# Substitutions at the interface between an antibody Fv and TsaE

The starting design is an antibody Fv directed at TsaE, a tRNA threonylcarbamoyladenosine biosynthesis protein from Spirochaetota. It lies across an acidic loop, with VH reaching the neighbouring strands and VL resting on a helical surface.

Target sequence: MAITCADVSATESLGERIGKASRAGTVIAFRGGLGAGKTAMCRGIARGLGVVEAVTSPSYTLINEYDGDLPFYHFDAYRLSSADEFEQLDVARYFYDDGVCAVEWSERVAAAIPDDAVIVDIEPEADGSRSVRIFGAALEEALS

Starting design: VH: QVQLQESGAELVRPGASVKLSCKASGYTSSVYRINWVKQRPGQGLEWIGNISFYFEEANYNQKFKDKATLTVDKSSNTAYIQLSSPTSEDSAVYYCTRTSRRENYWGQGTTLTVSA VL: DIQLTQSPALMSASPGEKVTMTCSASSSVYVVYWYQQKPRSSPKPWIYLTSKLHSGVPARFSGSGSGTSYSLTISSMEAEDAATYYCQQVRGSSKTFGGGTKLELK

Backbone model:
Amino acid sequence: MAITCADVSATESLGERIGKASRAGTVIAFRGGLGAGKTAMCRGIARGLGVVEAVTSPSYTLINEYDGDLPFYHFDAYRLSSADEFEQLDVARYFYDDGVCAVEWSERVAAAIPDDAVIVDIEPEADGSRSVRIFGAALEEALS
Amino acid sequence: QVQLQESGAELVRPGASVKLSCKASGYTSSVYRINWVKQRPGQGLEWIGNISFYFEEANYNQKFKDKATLTVDKSSNTAYIQLSSPTSEDSAVYYCTRTSRRENYWGQGTTLTVSA
Amino acid sequence: DIQLTQSPALMSASPGEKVTMTCSASSSVYVVYWYQQKPRSSPKPWIYLTSKLHSGVPARFSGSGSGTSYSLTISSMEAEDAATYYCQQVRGSSKTFGGGTKLELK
Repeated sequence: MAITCADVSATESLGERIGKASRAGTVIAFRGGLGAGKTAMCRGIARGLGVVEAVTSPSYTLINEYDGDLPFYHFDAYRLSSADEFEQLDVARYFYDDGVCAVEWSERVAAAIPDDAVIVDIEPEADGSRSVRIFGAALEEALS
Repeated sequence: QVQLQESGAELVRPGASVKLSCKASGYTSSVYRINWVKQRPGQGLEWIGNISFYFEEANYNQKFKDKATLTVDKSSNTAYIQLSSPTSEDSAVYYCTRTSRRENYWGQGTTLTVSA
Repeated sequence: DIQLTQSPALMSASPGEKVTMTCSASSSVYVVYWYQQKPRSSPKPWIYLTSKLHSGVPARFSGSGSGTSYSLTISSMEAEDAATYYCQQVRGSSKTFGGGTKLELK
């Protein structure tokens, strides 16, 4: 499905809807360039999961963990060069847990992303809005 | 419900290129990966690789990277495996699968026979 | 790639016996999947995420393990359980199968 977000508030609100619709074991794999709004959407997802802590980009830590209605695991693969590097850090185990995972820069570690991950592709538009494409049958149905 | 319908049995001569198909149905999302699995008669299962329909991005088992080419046709929701220069070692049942961490769907398999 | 070694390759059991087969990984994995295959049939998903039974799988089956060592157990063998069982790991880009354990009715 395709959704246009006019501003950062709309991006966070869409994230909140995604978080509320997410179930145990959901993996959300973000694609999109620097400044596309991935971290803003991850803040929304965390809010939709009931996380009260401030959510920040884990670009240096690789992963930040949060307590919500389900555990929330926020990954940033920006600094990784391959799926093998990702696997060596032993962080993919969270994909096989009963929490919700959000992976920024997932294309850098695509081979390690589960085949049933929800894909969220965010692109900036010339007018300052964001074009958001969501691929994942169960989540798309829940958002309709 | 998800269904994977594979192409029918094939008999080919050594060296003749062959392309097997797997048509997926039963859901509305266009993003998923189709895996291919080989099983020779009386032998175990070997993962060949997978491919994303939407991104057309393939991952290969290193053993098969020079043997198999995975492609998709988005319009027909069909995945393909092409085997280059088939030999008797390529005689096997080829399964397509759509896997998740919680559910797996398997086609019925396509028997390929490479014979003189 | 991570190699999976299943043991034993072949075993037999009488009705009512407890059956245990193993799947050993060359390096640590997070979960394994188990498949049951009967002759002339495609593999059937049997156990997922190490210990969870797929729909329709009898409660006499269980799975366990962590790290490099995993097992499938049948608490009481039944004739219909005779099949070949495969384990699979999916860590990273490698989606390796074990060589299989053929379970025969004694």

Numbering is sequential along each chain. Binder residues are marked VH or VL, and all others belong to the target. VH N35, VH N50 and VH T99 hydrogen-bond to D115 in the acidic loop, while VH R101 forms a salt bridge with D116. On the strands, VH Y54 meets R133 and F135, VH F55 covers R31 and I119, and VH E57 pairs with R31. On the helical side, VL Y30 lies against A92, R93 and Y96, and VL R91 pairs with E87.

All structures, and all judgements of stronger, weaker or unchanged binding, are computed rather than measured. Each mutant is compared with the baseline, the best design up to that point.

## VH S30T and F55V with VL Y30W and G92R

The main point about these substitutions is that they weaken the predicted interaction. VL W30 adds a hydrogen bond to D90, and VL R92 forms salt bridges with D84 and E87. However, the smaller VH V55 loses I119 and only grazes R31, while the VH E57 salt bridge and hydrogen bonds to D115 disappear. The VH losses plausibly outweigh the VL gains.

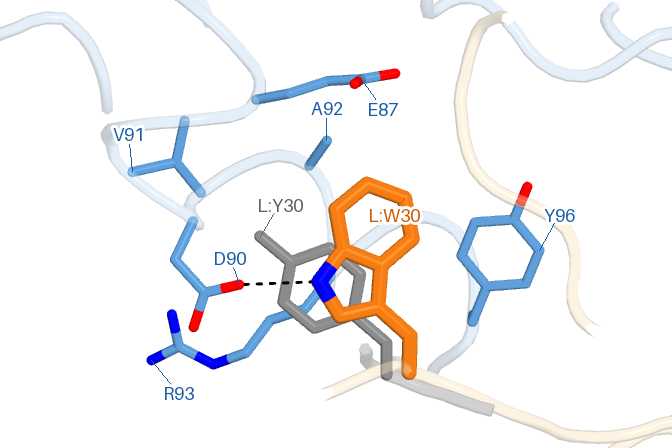
VL Y30W beside D90, A92, R93 and Y96, with the old side chain gray, the new one orange and target residues blue. Each close-up shows one of several predicted models, with close polar atoms joined by dashes; only those that persist from model to model count as bonds in the text.

## VH S29A and F55R with VL Y30F

Once these substitutions are in the sequence, expected affinity is far lower. The complex cannot be modelled reliably, so the new contacts are unknown. An arginine at VH 55 may be repelled by R31, against which the phenylalanine rests.

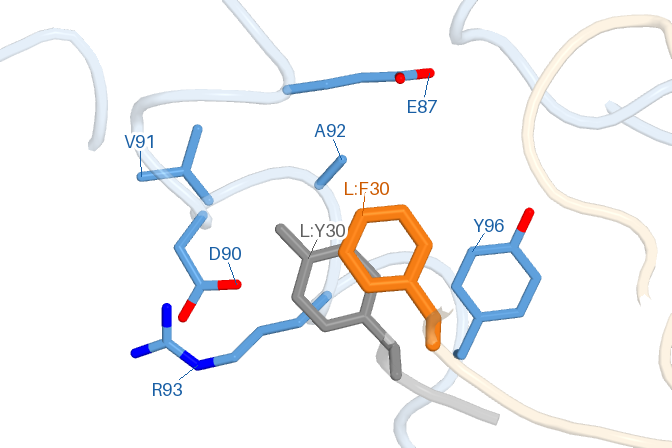
VL Y30F with target residues D90, A92, R93 and Y96.

## VH S29N

With VH S29N, the binder is predicted to hold the target more firmly, and this mutant becomes the baseline. Like the serine, the asparagine in CDR-H1 only brushes G136 and A137. VH Y27 gains packing against A137, while VH T99 loses its hydrogen bond to D115. These contacts do not clearly explain the improvement.

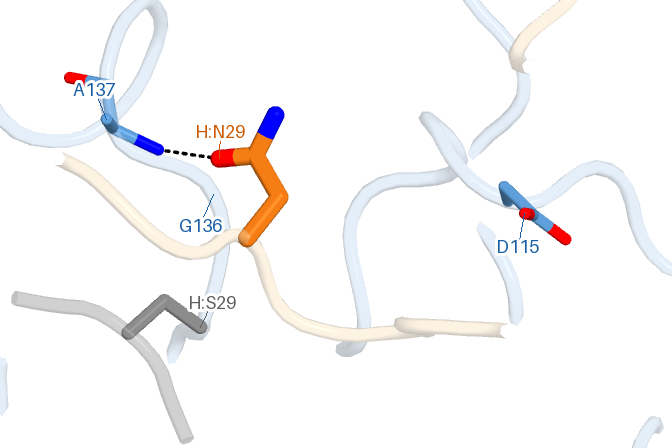
VH S29N near G136 and A137, with the old binder laid onto the new pose.

## VH R33K, S52Y and T99H with VL S93T

This form of the binder grips the target more tightly in the model and is carried forward. VH K33 preserves the arginine's salt bridge with D115 and its hydrogen bonds to the A110 and I113 backbone, while VH H99 remains marginal. VH Y52 reaches A110, where serine has no stable contact, and VL T93 settles against A83, A111 and A112. Covering these small nonpolar residues probably helps, although no substitution is isolated.

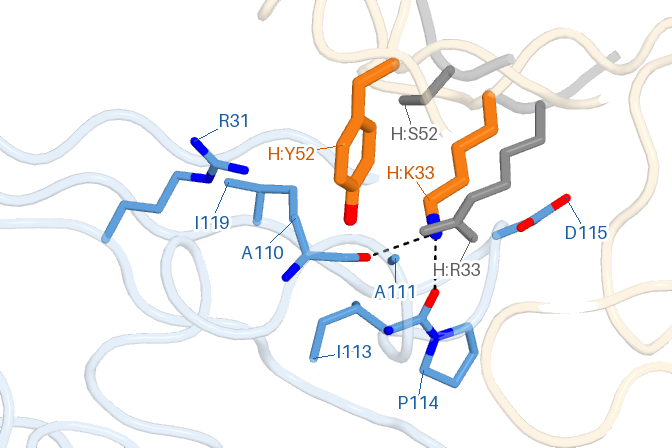
VH R33K and S52Y near A110, I113 and D115.

## VH V31S

Evaluated alone, VH V31S gives predicted binding about as strong as that of the baseline, which is retained. Serine keeps the valine's contacts with I119 and F135 and adds hydrogen bonds to the A117 and F135 backbone. These bonds may merely repay the cost of removing water from the hydroxyl.

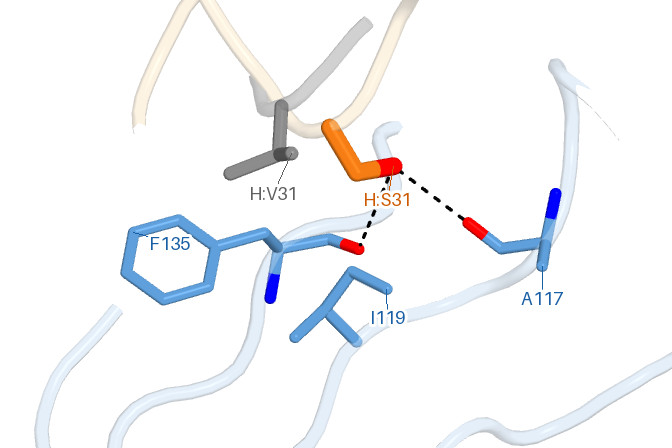
VH V31S among A117, I119 and F135.

## VH Y54H, E57I and S100T

The essential result is that this set weakens the modelled interaction. In CDR-H2, VH H54 still meets F135 but lacks the tyrosine's hydrogen bond to R133, and VH I57 gives up the salt bridge with R31. VH T100 adds contact with D115. Losing the polar partners of both target arginines is a likely cause.

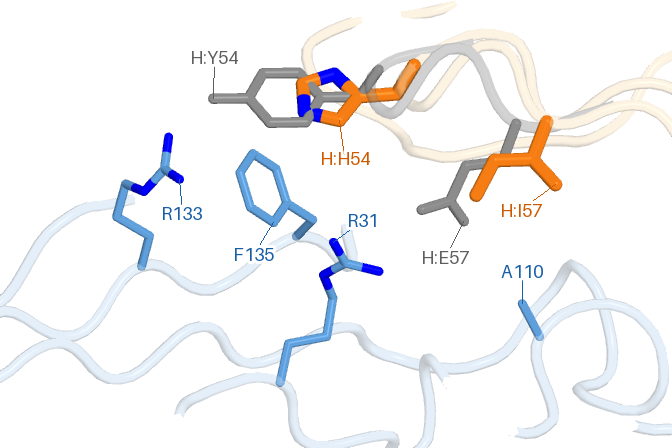
VH Y54H and E57I beside R31, R133 and F135.

## VH S30G and F55I with VL G92S

Once these changes are made, predicted affinity falls sharply. VH I55 keeps I119 but exchanges R31 for F135, while VH G30 and VL S92 scarcely reach the target. VH V31 loses its packing, VH Y32 engages F135 instead, and VH Y54 loses its bond to R133. Either the branched isoleucine or the flexible glycine could drive this rearrangement.

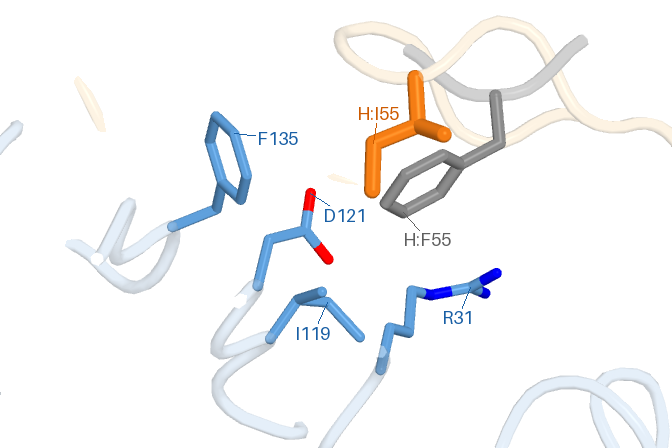
VH F55I among R31, I119, D121 and F135.

## VL Y30H, H54Q and G92P

With these substitutions, the binder is expected to hold the target more firmly, and all enter the baseline. VL H30 keeps the hydrogen bond to D90 that the tyrosine makes in the preceding baseline, though it leaves Y96. In CDR-L3, VL P92 packs against A112 and I113, where glycine offers little, and its ring may also stiffen the loop. VL 54 makes no lasting contact in either form. Elsewhere, VH R101 gains a salt bridge with D98 and VH K33 loses its bridge with D115, so the source of the gain is uncertain.

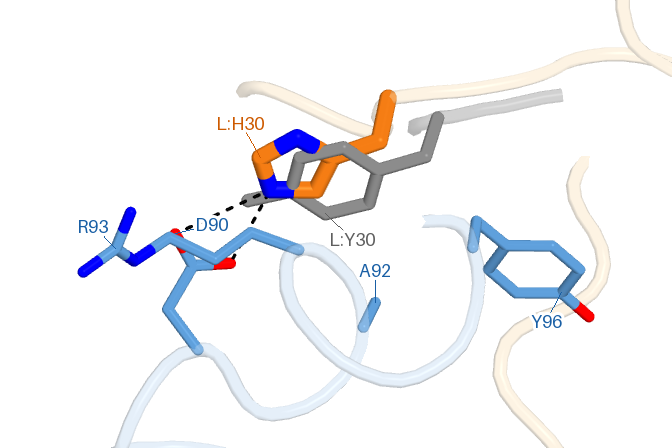
VL Y30H beside D90, A92, R93 and Y96.

## VH V31S, A58T and N104T

This form of the binder has a tighter predicted grip and becomes the baseline. VH S31 keeps F135 but leaves I119, and neither threonine steadily touches the target. VH Y52 now reaches I119, and VH R101 gains packing against Y96 and a hydrogen bond to the D97 backbone. Since VH V31S alone is neutral in an earlier baseline, the threonines may act indirectly through loop conformation.

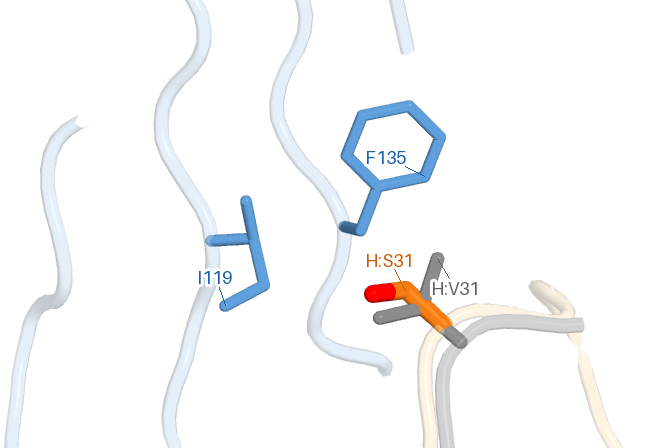
VH V31S beside I119 and F135.

## VH S31G

On evaluation, VH S31G is predicted to bind about as strongly as the baseline, so serine stays. Packing against F135 gives way to glancing contacts, suggesting that this side chain contributes little.

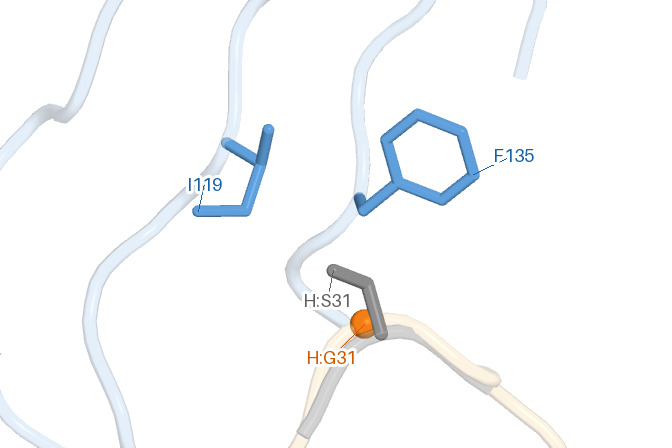
VH S31G beside I119 and F135.

## VL R91Y

The point to note about VL R91Y is that it leaves the computed interaction about the same. The baseline arginine forms a salt bridge with D90, whereas tyrosine lies against E87 and A92. Packing apparently compensates for the lost charge pair, and arginine is retained.

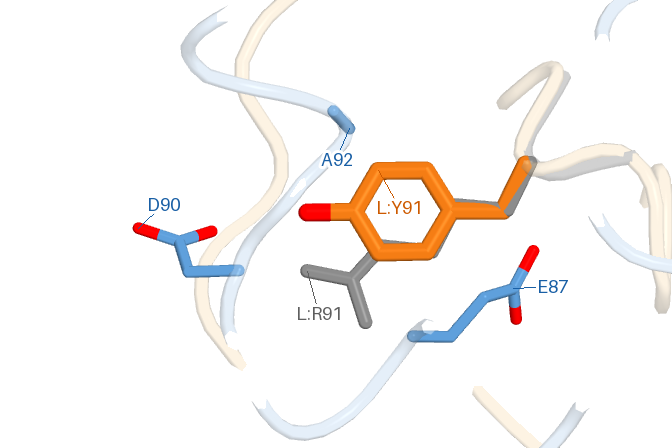
VL R91Y among E87, D90 and A92.

## VH F55G and R101G with VL P92R

Once these substitutions are present, expected affinity is far lower, and no dependable binding arrangement emerges. In the baseline, VH R101 bonds to the backbone of F95, Y96 and D97 and pairs with D98. Glycine can reproduce neither this network nor the packing of VH F55, and the proline against A112, I113 and P114 is also gone. Several supports are probably removed at once.

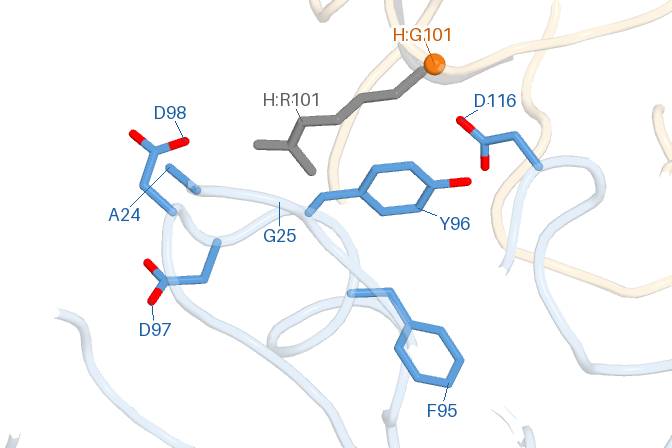
VH R101G near F95, Y96, D97 and D98, with the mutant laid onto the earlier design's pose.

## VH S31R, N59F and R101P

With this set, the modelled binder holds the target far less firmly. VH R31 only skims F135, while VH F59 extends its contact to A110. In CDR-H3, VH P101 retains only packing against Y96. Proline has neither a positive charge nor a backbone NH, and the loss of the arginine's polar network is the likeliest explanation.

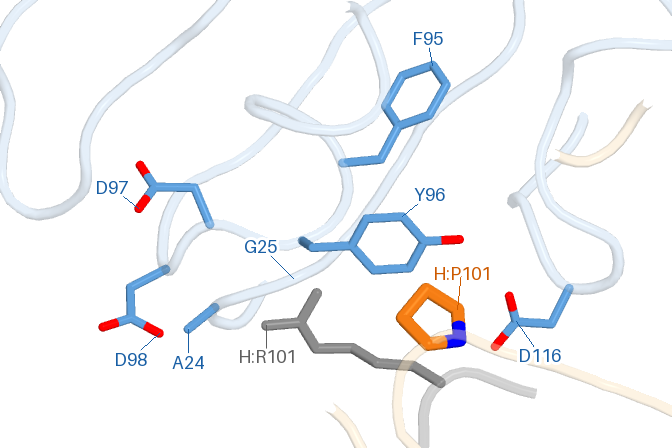
VH R101P near F95, Y96, D97, D98 and D116.

## VH T28D, N35Y and F55Y with VL K95R

This form is predicted to grip the target far less tightly, which the contacts do not readily explain. VH Y35 and VL R95 preserve the bonds to D115, VH Y55 keeps its packing and adds a hydrogen bond to D121, and VH D28 just reaches A137. Bulkier residues may crowd D115, or the added carboxylate may be unfavourable near an acidic surface.

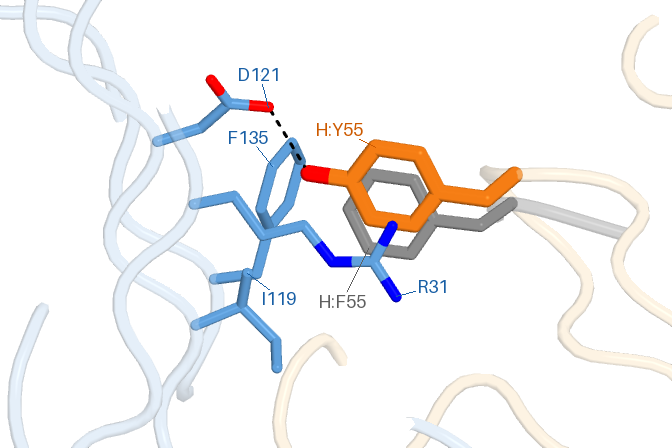
VH F55Y among R31, I119, D121 and F135.

## VH N59F

Evaluated by itself, VH N59F roughly matches the baseline in predicted binding and is not adopted. Phenylalanine touches A110 as well as A111, but VH Y52 loses A110, so the rings may compete for one surface. This suggests that the earlier drop involving VH N59F stems from its companion substitutions.

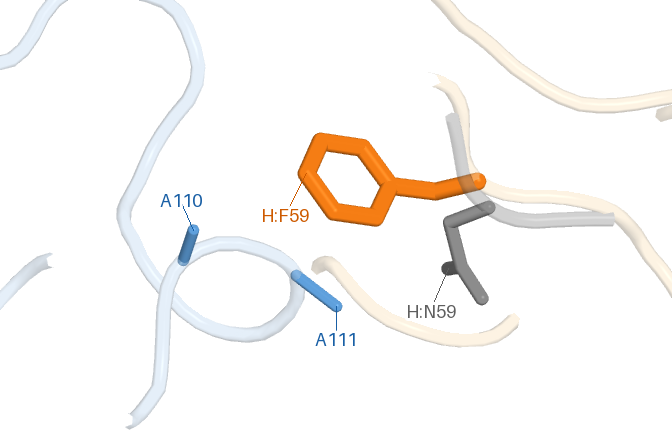
VH N59F beside A110 and A111.

## VH K33M, S100H and R101T with VL T93K

The central finding is that these substitutions greatly weaken the predicted interaction. VH M33 cannot donate the lysine's hydrogen bonds to A110 and I113, VH T101 loses the bonds to F95 through D98, and VL K93 loses those to E87 and A111. New hydrogen bonds to D116 from VH H100 and VH T101, and new salt bridges elsewhere, apparently cannot compensate.

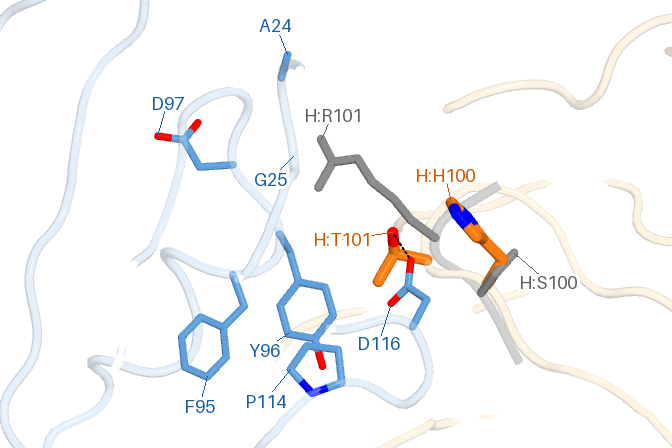
VH R101T and S100H near F95, Y96, D97 and D116.

## The resulting design and the preferences of TsaE

The best design combines VH S29N, V31S, R33K, S52Y, A58T, T99H and N104T with VL Y30H, H54Q, G92P and S93T. Its interface is modelled with confidence, and its predicted binding is far stronger than that of the starting design.

Final design: VH: QVQLQESGAELVRPGASVKLSCKASGYTNSSYKINWVKQRPGQGLEWIGNIYFYFEETNYNQKFKDKATLTVDKSSNTAYIQLSSPTSEDSAVYYCTRHSRRETYWGQGTTLTVSA VL: DIQLTQSPALMSASPGEKVTMTCSASSSVHVVYWYQQKPRSSPKPWIYLTSKLQSGVPARFSGSGSGTSYSLTISSMEAEDAATYYCQQVRPTSKTFGGGTKLELK

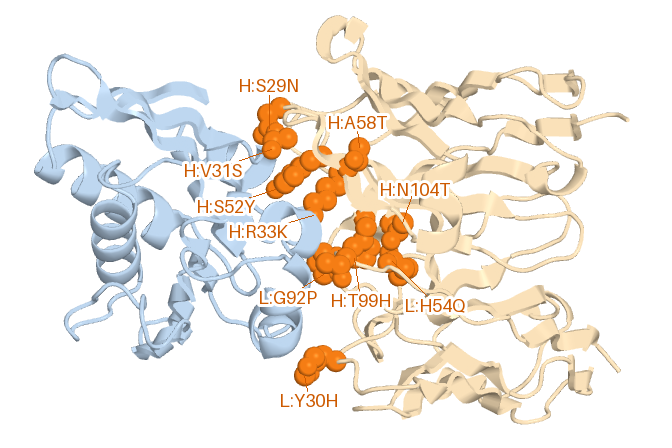
The whole final complex, with the target pale blue, the binder pale orange and side chains that differ from the start as orange spheres.

The predictions favour positive charges and hydrogen-bond donors that fit the acidic loops and their exposed backbone. Arginine at VH 101 serves F95 through D98, lysine or arginine at VH 33 serves A110 and I113, and VH N35 and VL K95 engage D115. On the strands, they favour phenylalanine at VH 55, flanked by tyrosine at VH 54 and glutamate at VH 57. Around A110 through I113, they favour packing from VH Y52, VL P92 and VL T93, with VL H30 bonding to D90 nearby. Asparagine at VH 29 is the only gain shown in isolation.

Some positions are tolerant: VH 31 accepts valine, serine or glycine, VH 59 accepts phenylalanine, and VL 91 accepts tyrosine. The predictions argue against replacing VH F55 or VH R101, since every mutant that does so fares worse, although always alongside other substitutions. They also caution against removing the partners of R31 and R133, enlarging VH 35 and VL 95 together, or assuming that an added contact will strengthen binding.